# Mutating a nanobody against a Rotaria DRBM domain-containing protein

The starting design was a nanobody (VHH) with no reliably predicted position on its target, a DRBM domain-containing protein from Rotaria. All structures and binding outcomes here were computed, and none was measured experimentally.

Target sequence: MQQASPIKVINDLARRNKIFVEYRLEKESGPAHAKIYTVRLYVGDKDYVGTERSIKLAQRAAAQLALDDHRNLLITNNYDQDISQTNGKIYS

Starting nanobody: QVQLQESGGGLVQAGGSLRLSCVASGRTDGLNRFVWFRQAPGKERKFVAAIEGEMLFYAESVKGRFTISRDNAKNTVHLQMNSLKPEDTAVYYCHSRDEYTDDPYWGKGTQVTVSS

A model of the two together, with the target as the first chain:
Amino acid sequence: MQQASPIKVINDLARRNKIFVEYRLEKESGPAHAKIYTVRLYVGDKDYVGTERSIKLAQRAAAQLALDDHRNLLITNNYDQDISQTNGKIYS
Amino acid sequence: QVQLQESGGGLVQAGGSLRLSCVASGRTDGLNRFVWFRQAPGKERKFVAAIEGEMLFYAESVKGRFTISRDNAKNTVHLQMNSLKPEDTAVYYCHSRDEYTDDPYWGKGTQVTVSS
Repeated sequence: MQQASPIKVINDLARRNKIFVEYRLEKESGPAHAKIYTVRLYVGDKDYVGTERSIKLAQRAAAQLALDDHRNLLITNNYDQDISQTNGKIYS
Repeated sequence: QVQLQESGGGLVQAGGSLRLSCVASGRTDGLNRFVWFRQAPGKERKFVAAIEGEMLFYAESVKGRFTISRDNAKNTVHLQMNSLKPEDTAVYYCHSRDEYTDDPYWGKGTQVTVSS
């Protein structure tokens, strides 16, 4: 596994490149004892979806997908405005 | 105890302009970041523009055409939409999150329809 959380890496990358980042809980599904959470991560014009058995795991899955795509983010969004730091919390 | 209310949507011909407003009411002192999303029928909700302090963010598809601004005295955020295209047709949602509690808030949305 990575030494740094994909969430932290993506948030830091977005901050350095002035890219909008926000995590949104999109839905909860499944029975109460086996809930599945879908999180959508917005990174500029792009979004990434993680679906996992906890909100944190779903966030990490979405962030990992964004990290896998990170070269395109750097090239595409270098002209954007200043980016605020976020806590990385998800909408409920 | 926060309410966001969008207004200013409507029907407009391609090339036209609309100005959306989002008025925040209630306990608004923690709302530092406002975001516009839009959702076309049958599609996912997509980022459009955001304002946080003096920082402005735009989706690539709207850069140069849309301008986000904030009137802090009235707790109102505006989205000026120029050179509108049929693909801008969507329900536009105002979104914010309290920076202290991390609670999210959404408006009910306002319909924008751009005819060719």

Each step mutated the template, meaning the best design up to that point. Numbering runs sequentially along each chain and follows no antibody scheme. Residues belong to the nanobody unless marked as the target's.

## Step 1: Ala59Arg + Pro104Thr

Without a starting pose, neither Ala59 in CDR2 nor Pro104 in CDR3 had assignable contacts. Predicted affinity rose sharply, and this variant became the template. Arg59 lay against target Asp45, while Thr104 made no lasting contact. A long, positive side chain reaching an acidic loop residue is the likelier explanation, although the mutations were not separated.

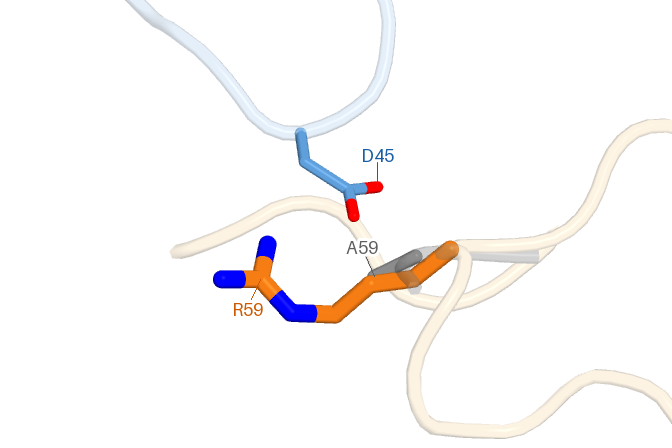
Ala59Arg beside target Asp45, with the old side chain gray, the new one orange and the target blue. In every panel, a dashed line is a polar contact in that particular model; a bond that most other predictions lack is treated as absent in the text.

## Step 2: Val35Lys + Phe57Arg

Val35 in CDR1 touched target Phe20, and Phe57 in CDR2 covered target Lys18, Ile19 and Phe20. Predicted affinity fell steeply, and no dependable pose remained. Two positive charges probably suited this largely hydrophobic loop poorly.

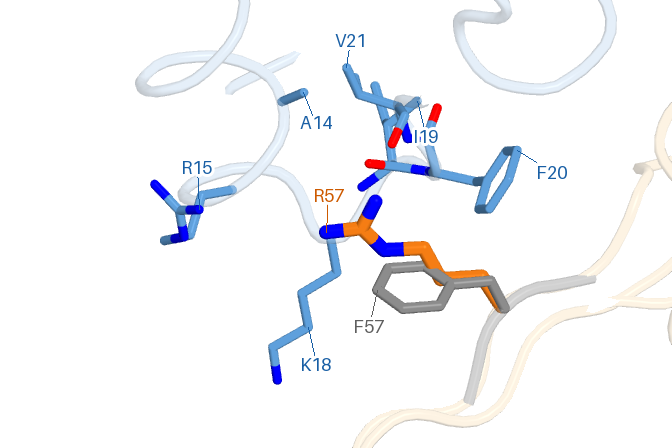
Phe57Arg, laid onto the template's pose, near target Lys18, Ile19 and Phe20.

## Step 3: Phe57Tyr + Tyr58Arg + Arg59Lys

In CDR2, Phe57 rested on that target loop, Tyr58 grazed target Asp45, and Arg59 pressed against it. The variant had far lower predicted affinity and an uncertain placement. Two mutations were chemically conservative, which casts suspicion on Tyr58Arg, but any of the three could have contributed.

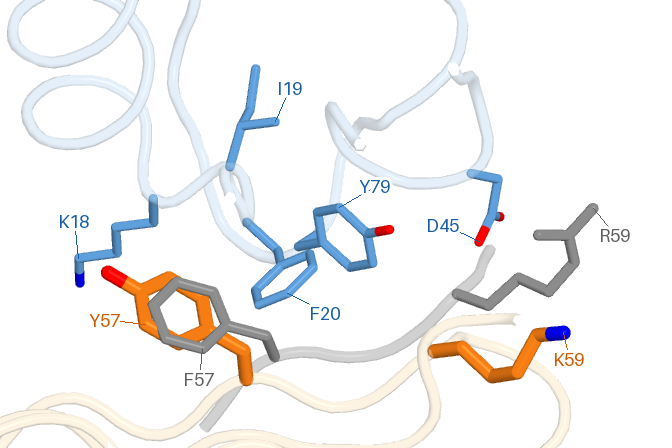
Phe57Tyr and Arg59Lys with target Lys18, Ile19, Phe20 and Asp45.

## Step 4: Arg33Val + Arg59Tyr

Arg33 in CDR1 leaned on target Phe20, hydrogen-bonded to the backbone of target Val21 and formed a salt bridge with target Glu22. Arg59 met target Asp45. Predicted affinity dropped greatly, leaving no settled pose. Both mutations removed a positive charge beside an acidic partner, a plausible cause.

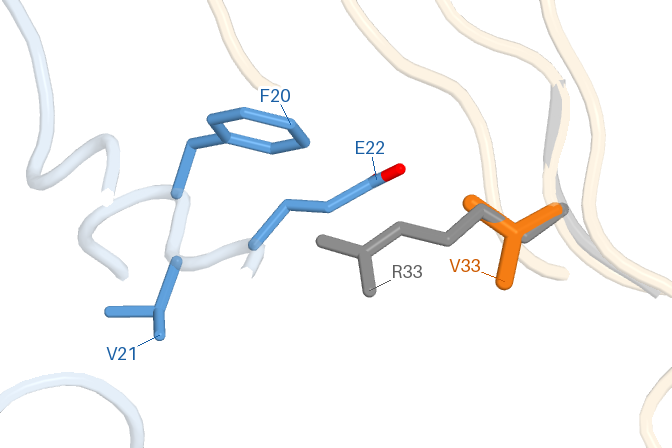
Arg33Val, overlaid on the template's pose, with target Phe20, Val21 and Glu22.

## Step 5: Arg33Ser + Phe57Gln

Arg33 and Phe57 both contacted target Phe20, with Arg33 also reaching the adjoining strand. Predicted affinity was much lower, and the nanobody could not be placed reliably. Serine was probably too short to reach target Glu22, and glutamine lacked a ring to cover the loop.

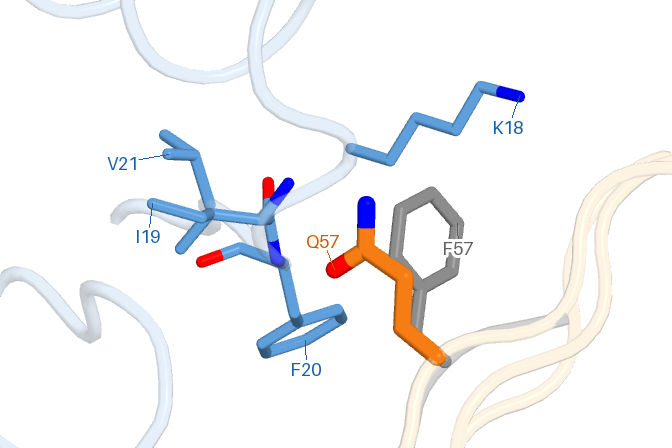
Phe57Gln, placed in the template's pose, beside target Lys18 through Val21.

## Step 6: Arg33Phe + Phe57Ile + His95Asp

Arg33 paired with target Glu22, to which His95 in CDR3 hydrogen-bonded, while Phe57 lay over the neighbouring loop. A large fall in predicted affinity followed, with no clear pose. Removing a positive charge and adding a negative one may have made the surroundings of target Glu22 repulsive.

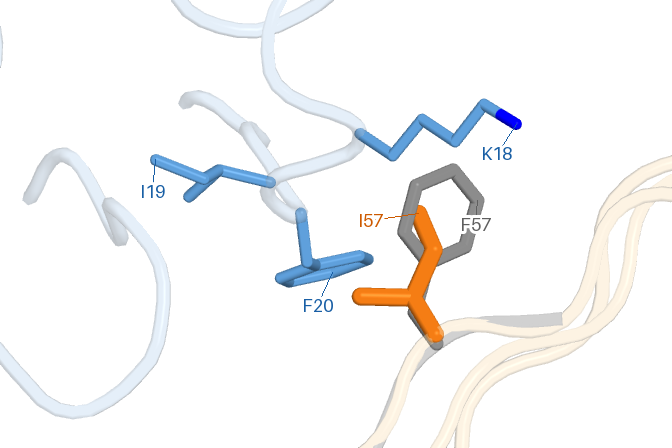
Phe57Ile, laid onto the template's pose, with target Lys18, Ile19 and Phe20.

## Step 7: Asn32Leu + Arg33Ser + Leu56Pro

Asn32 in CDR1 and Leu56 in CDR2 had no consistent partners, whereas Arg33 engaged target Phe20, Val21 and Glu22. Predicted affinity fell heavily. None of the new residues held a contact, and framework Glu44 lost its packing against target Arg40. Shortening Arg33 is the simplest explanation, though proline may also have distorted CDR2.

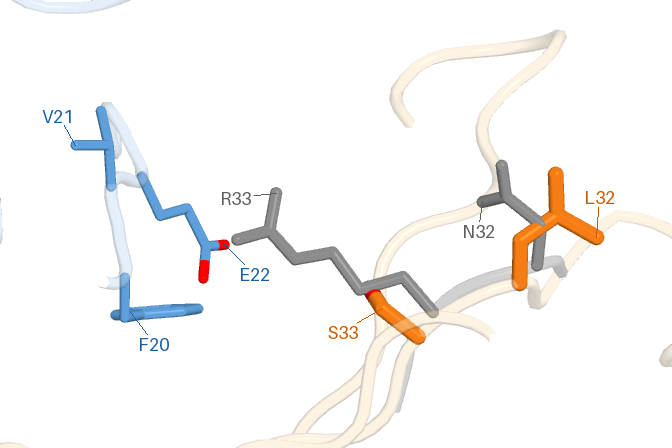
Arg33Ser and Asn32Leu with target Phe20, Val21 and Glu22.

## Step 8: Val35Ile + Arg59Gly + Arg97Ile

Val35 touched target Phe20, Arg59 met target Asp45, and Arg97 in CDR3 formed a salt bridge with target Glu22. Predicted affinity came out far lower, with the pose unresolved. Losing two arginines facing acidic residues probably mattered more than enlarging the valine.

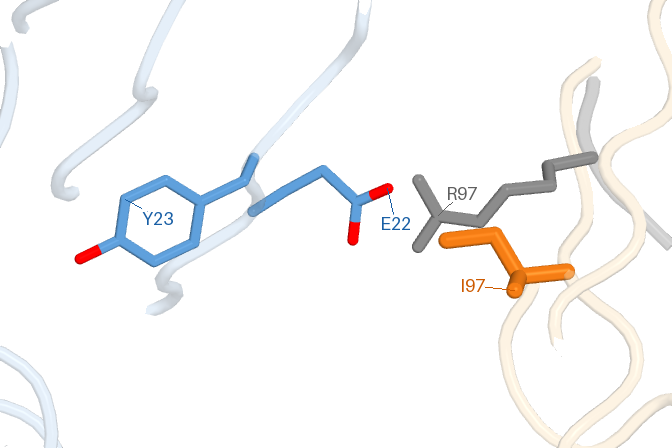
Arg97Ile with target Glu22 and Tyr23.

## Step 9: Ala50Ser + Tyr58Lys

Ala50 in CDR2 sat against target Phe20, and Tyr58 only brushed target Asp45. Predicted affinity declined sharply, and no trustworthy pose emerged. A hydroxyl may be unwelcome against the target's ring, or Tyr58 may have supported the shape of CDR2.

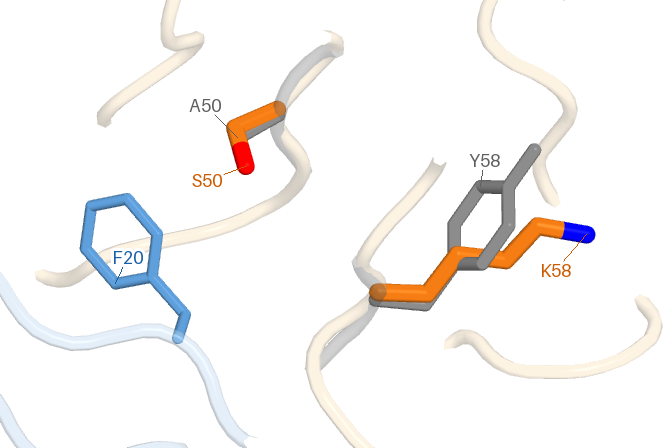
Ala50Ser and Tyr58Lys, overlaid on the template's pose, with target Phe20.

## Step 10: Phe57Leu + Tyr58Arg + His95Tyr

Phe57 covered target Lys18 through Phe20, Tyr58 skimmed target Asp45, and His95 hydrogen-bonded to target Glu22. The result was much lower predicted affinity and no definite placement. Leucine offers less flat surface than phenylalanine, and tyrosine may have been too bulky at position 95.

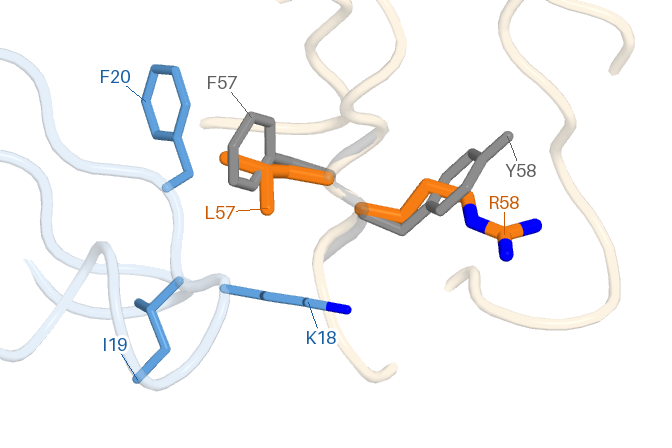
Phe57Leu and Tyr58Arg, placed in the template's pose, with target Lys18, Ile19 and Phe20.

## Step 11: Phe57Leu + Arg59Lys

Phe57 lay on the loop around target Ile19, and Arg59 on target Asp45. Predicted affinity fell far below the template's, and the pose became uncertain. Because hydrophobicity and charge were preserved, side-chain shape probably mattered at one or both positions.

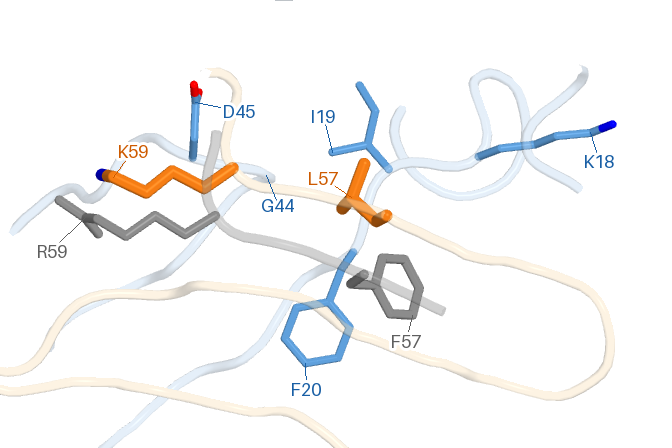
Phe57Leu and Arg59Lys with target Lys18 through Phe20, Gly44 and Asp45.

## Step 12: Met55Glu + Phe57Tyr + Glu99Gln

Met55 in CDR2 and Glu99 in CDR3 lacked regular contacts, while Phe57 covered target Lys18, Ile19 and Phe20. Predicted affinity was higher, and all three mutations entered the template. Glu55 formed a salt bridge with target Lys18, Tyr57 kept the ring's contacts, and Gln99 remained unengaged. The new charge pair is the likeliest source of the gain. Tyrosine's acceptance here suggests that the loss in step 3 came from position 58 or 59.

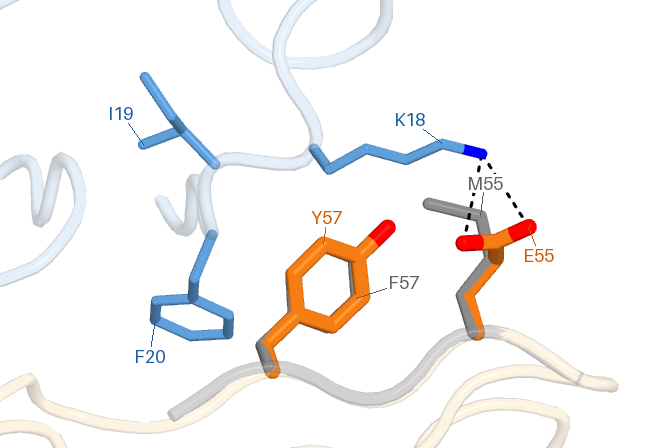
Phe57Tyr and Met55Glu with target Lys18, Ile19 and Phe20.

## Step 13: Glu55Gln + Arg59Ala + Asp102Gly

Glu55 paired with target Lys18 and Arg59 rested on target Asp45, while Asp102 in CDR3 had no stable partner. Predicted affinity fell. Gln55 and Ala59 only grazed those target residues, and Gly102 found no partner. Neutralizing two complementary charges probably accounts for the decline.

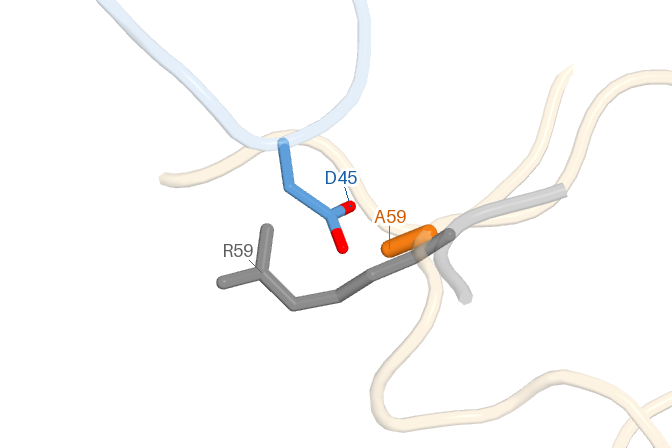
Arg59Ala beside target Asp45.

## Step 14: Arg33Met + Glu55Trp + Arg59Tyr

Arg33, Glu55 and Arg59 faced opposite charges on target Glu22, Lys18 and Asp45, respectively. Predicted affinity dropped steeply, without a credible pose. Large neutral side chains apparently could not substitute for this pattern of charges.

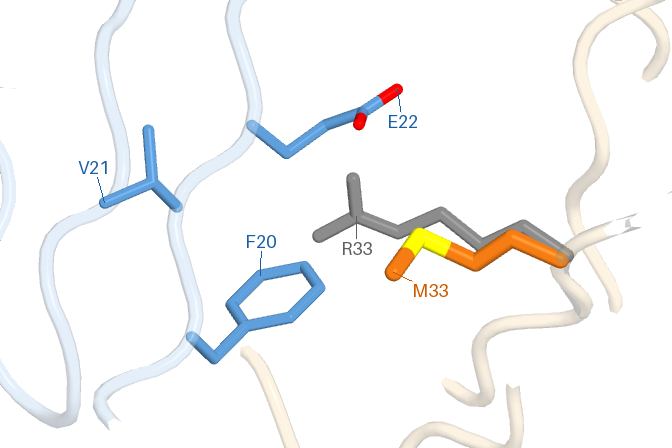
Arg33Met, laid onto the template's pose, with target Phe20, Val21 and Glu22.

## Step 15: Glu55Pro + Arg59Lys

Glu55 held the salt bridge to target Lys18, and Arg59 contacted target Asp45. The variant's predicted affinity was far lower and its placement unclear. Proline removed the charge and may have strained CDR2, while lysine may have been a poor replacement for arginine's broad guanidinium group.

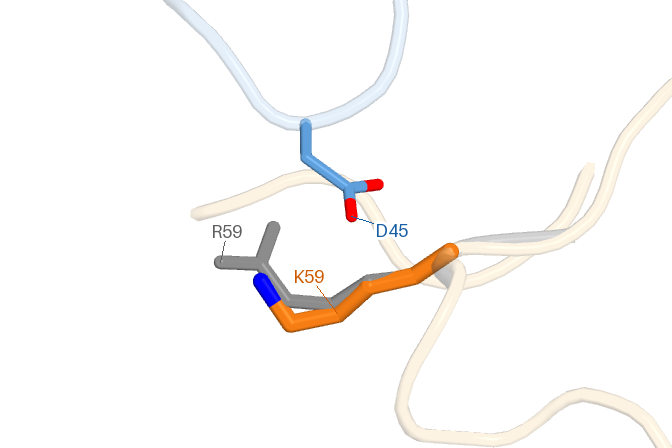
Arg59Lys, overlaid on the template's pose, beside target Asp45.

## Step 16: Arg33Asn + Val35Thr + Arg97Phe

Arg33 and Arg97 both formed salt bridges with target Glu22, and Val35 touched target Phe20. In this template, Arg97 also hydrogen-bonded to the backbone of target Tyr23. Predicted affinity fell greatly, and the pose was undefined. Depriving target Glu22 of its positive partners was probably costly.

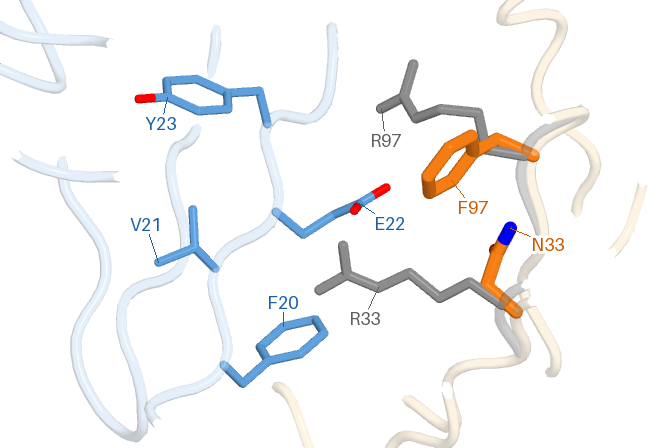
Arg97Phe and Arg33Asn, placed in the template's pose, with target Phe20 through Tyr23.

## Step 17: Phe34Met + Arg97Lys + Thr104Pro

Phe34 in CDR1 and Thr104 made no persistent contacts, while Arg97 engaged target Glu22 and Tyr23. Predicted affinity rose, making this the template. Lys97 kept the hydrogen bond to the backbone of target Tyr23 and lay against target Glu22 without the salt bridge. Met34 and Pro104 had no regular partners, so the contacts do not explain the gain. Proline's return does support Arg59 as the useful mutation in step 1.

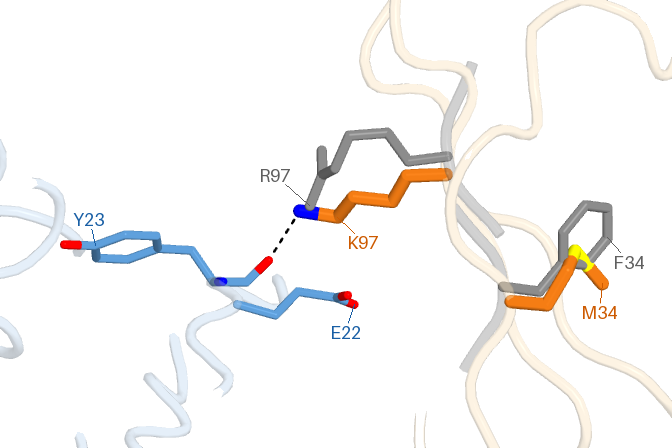
Arg97Lys and Phe34Met with target Glu22 and Tyr23.

## Step 18: Arg33Gln + Arg59Ala + Lys97Arg

Arg33 spanned target Phe20 through Glu22, Arg59 met target Asp45, and Lys97 contacted target Glu22 and Tyr23. Predicted affinity was much lower. Gln33 only brushed target Phe20 and Glu22, as Ala59 did target Asp45. Arg97 regained its salt bridge and Ser61 gained a backbone hydrogen bond with target Asp45, but these apparently could not offset the two missing arginines.

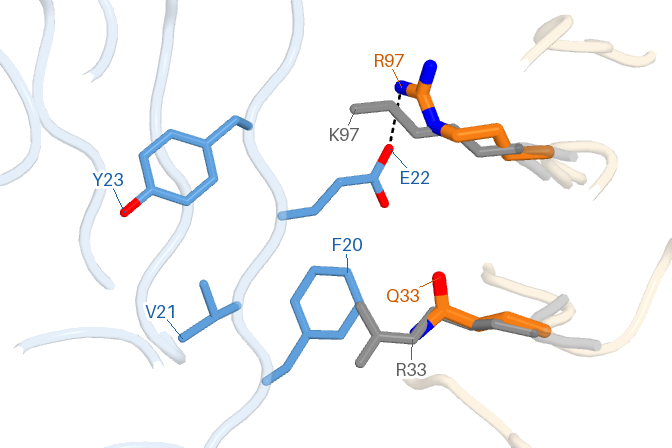
Lys97Arg and Arg33Gln with target Phe20 through Tyr23.

## Step 19: Arg33Val + Arg59Asn

Arg33 again started against target Phe20, Val21 and Glu22, and Arg59 against target Asp45. Predicted affinity fell sharply. Val33 merely skimmed target Phe20, and framework Arg45 lost its backbone hydrogen bond with target Tyr42. Asn59 hydrogen-bonded to target Asp45 and His95 gained packing against target Glu22, but these contacts probably could not replace the arginines' reach and charge.

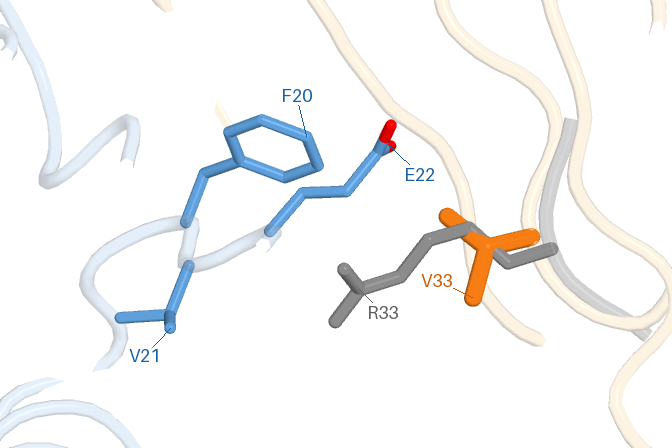
Arg33Val with target Phe20, Val21 and Glu22.

## The resulting design

The best design came from step 17, with far higher predicted affinity than the start. It carried Phe34Met + Met55Glu + Phe57Tyr + Ala59Arg + Arg97Lys + Glu99Gln.

Final nanobody: QVQLQESGGGLVQAGGSLRLSCVASGRTDGLNRMVWFRQAPGKERKFVAAIEGEELYYRESVKGRFTISRDNAKNTVHLQMNSLKPEDTAVYYCHSKDQYTDDPYWGKGTQVTVSS

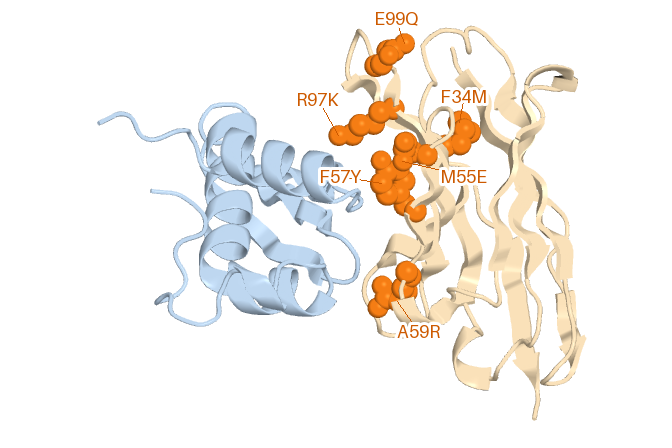
The final complex, with the target pale blue, the nanobody pale orange and side chains that differ from the start as orange spheres.

## What this target wants from a binder

The predictions favor a hydrophobic cradle for target Phe20, built from small Val35 and Ala50 and aromatic Phe37, Phe47 and Tyr57. Phenylalanine also served at position 57.

Around that cradle, they favor matched charges: Arg33 reaching target Glu22 and the backbone of target Val21, Arg59 against target Asp45, and Glu55 opposite target Lys18. His95 and a lysine or arginine at position 97 complete the surroundings of target Glu22.

The modelled interface also includes framework residues that were never mutated. Glu44 and Lys46 formed salt bridges with target Arg40 and Asp47, Arg45 and Glu60 made backbone hydrogen bonds with target Tyr42 and Asp45, and Trp106 lay against target Arg24.

The predictions argue against replacing Arg33, exchanging Arg59 even for lysine, removing the ring at position 57, putting a positive charge at position 58, or adding polar groups at positions 35 and 50. Every step combined mutations, so these preferences are inferences, best supported where the same pattern recurred at positions 33, 57 and 59.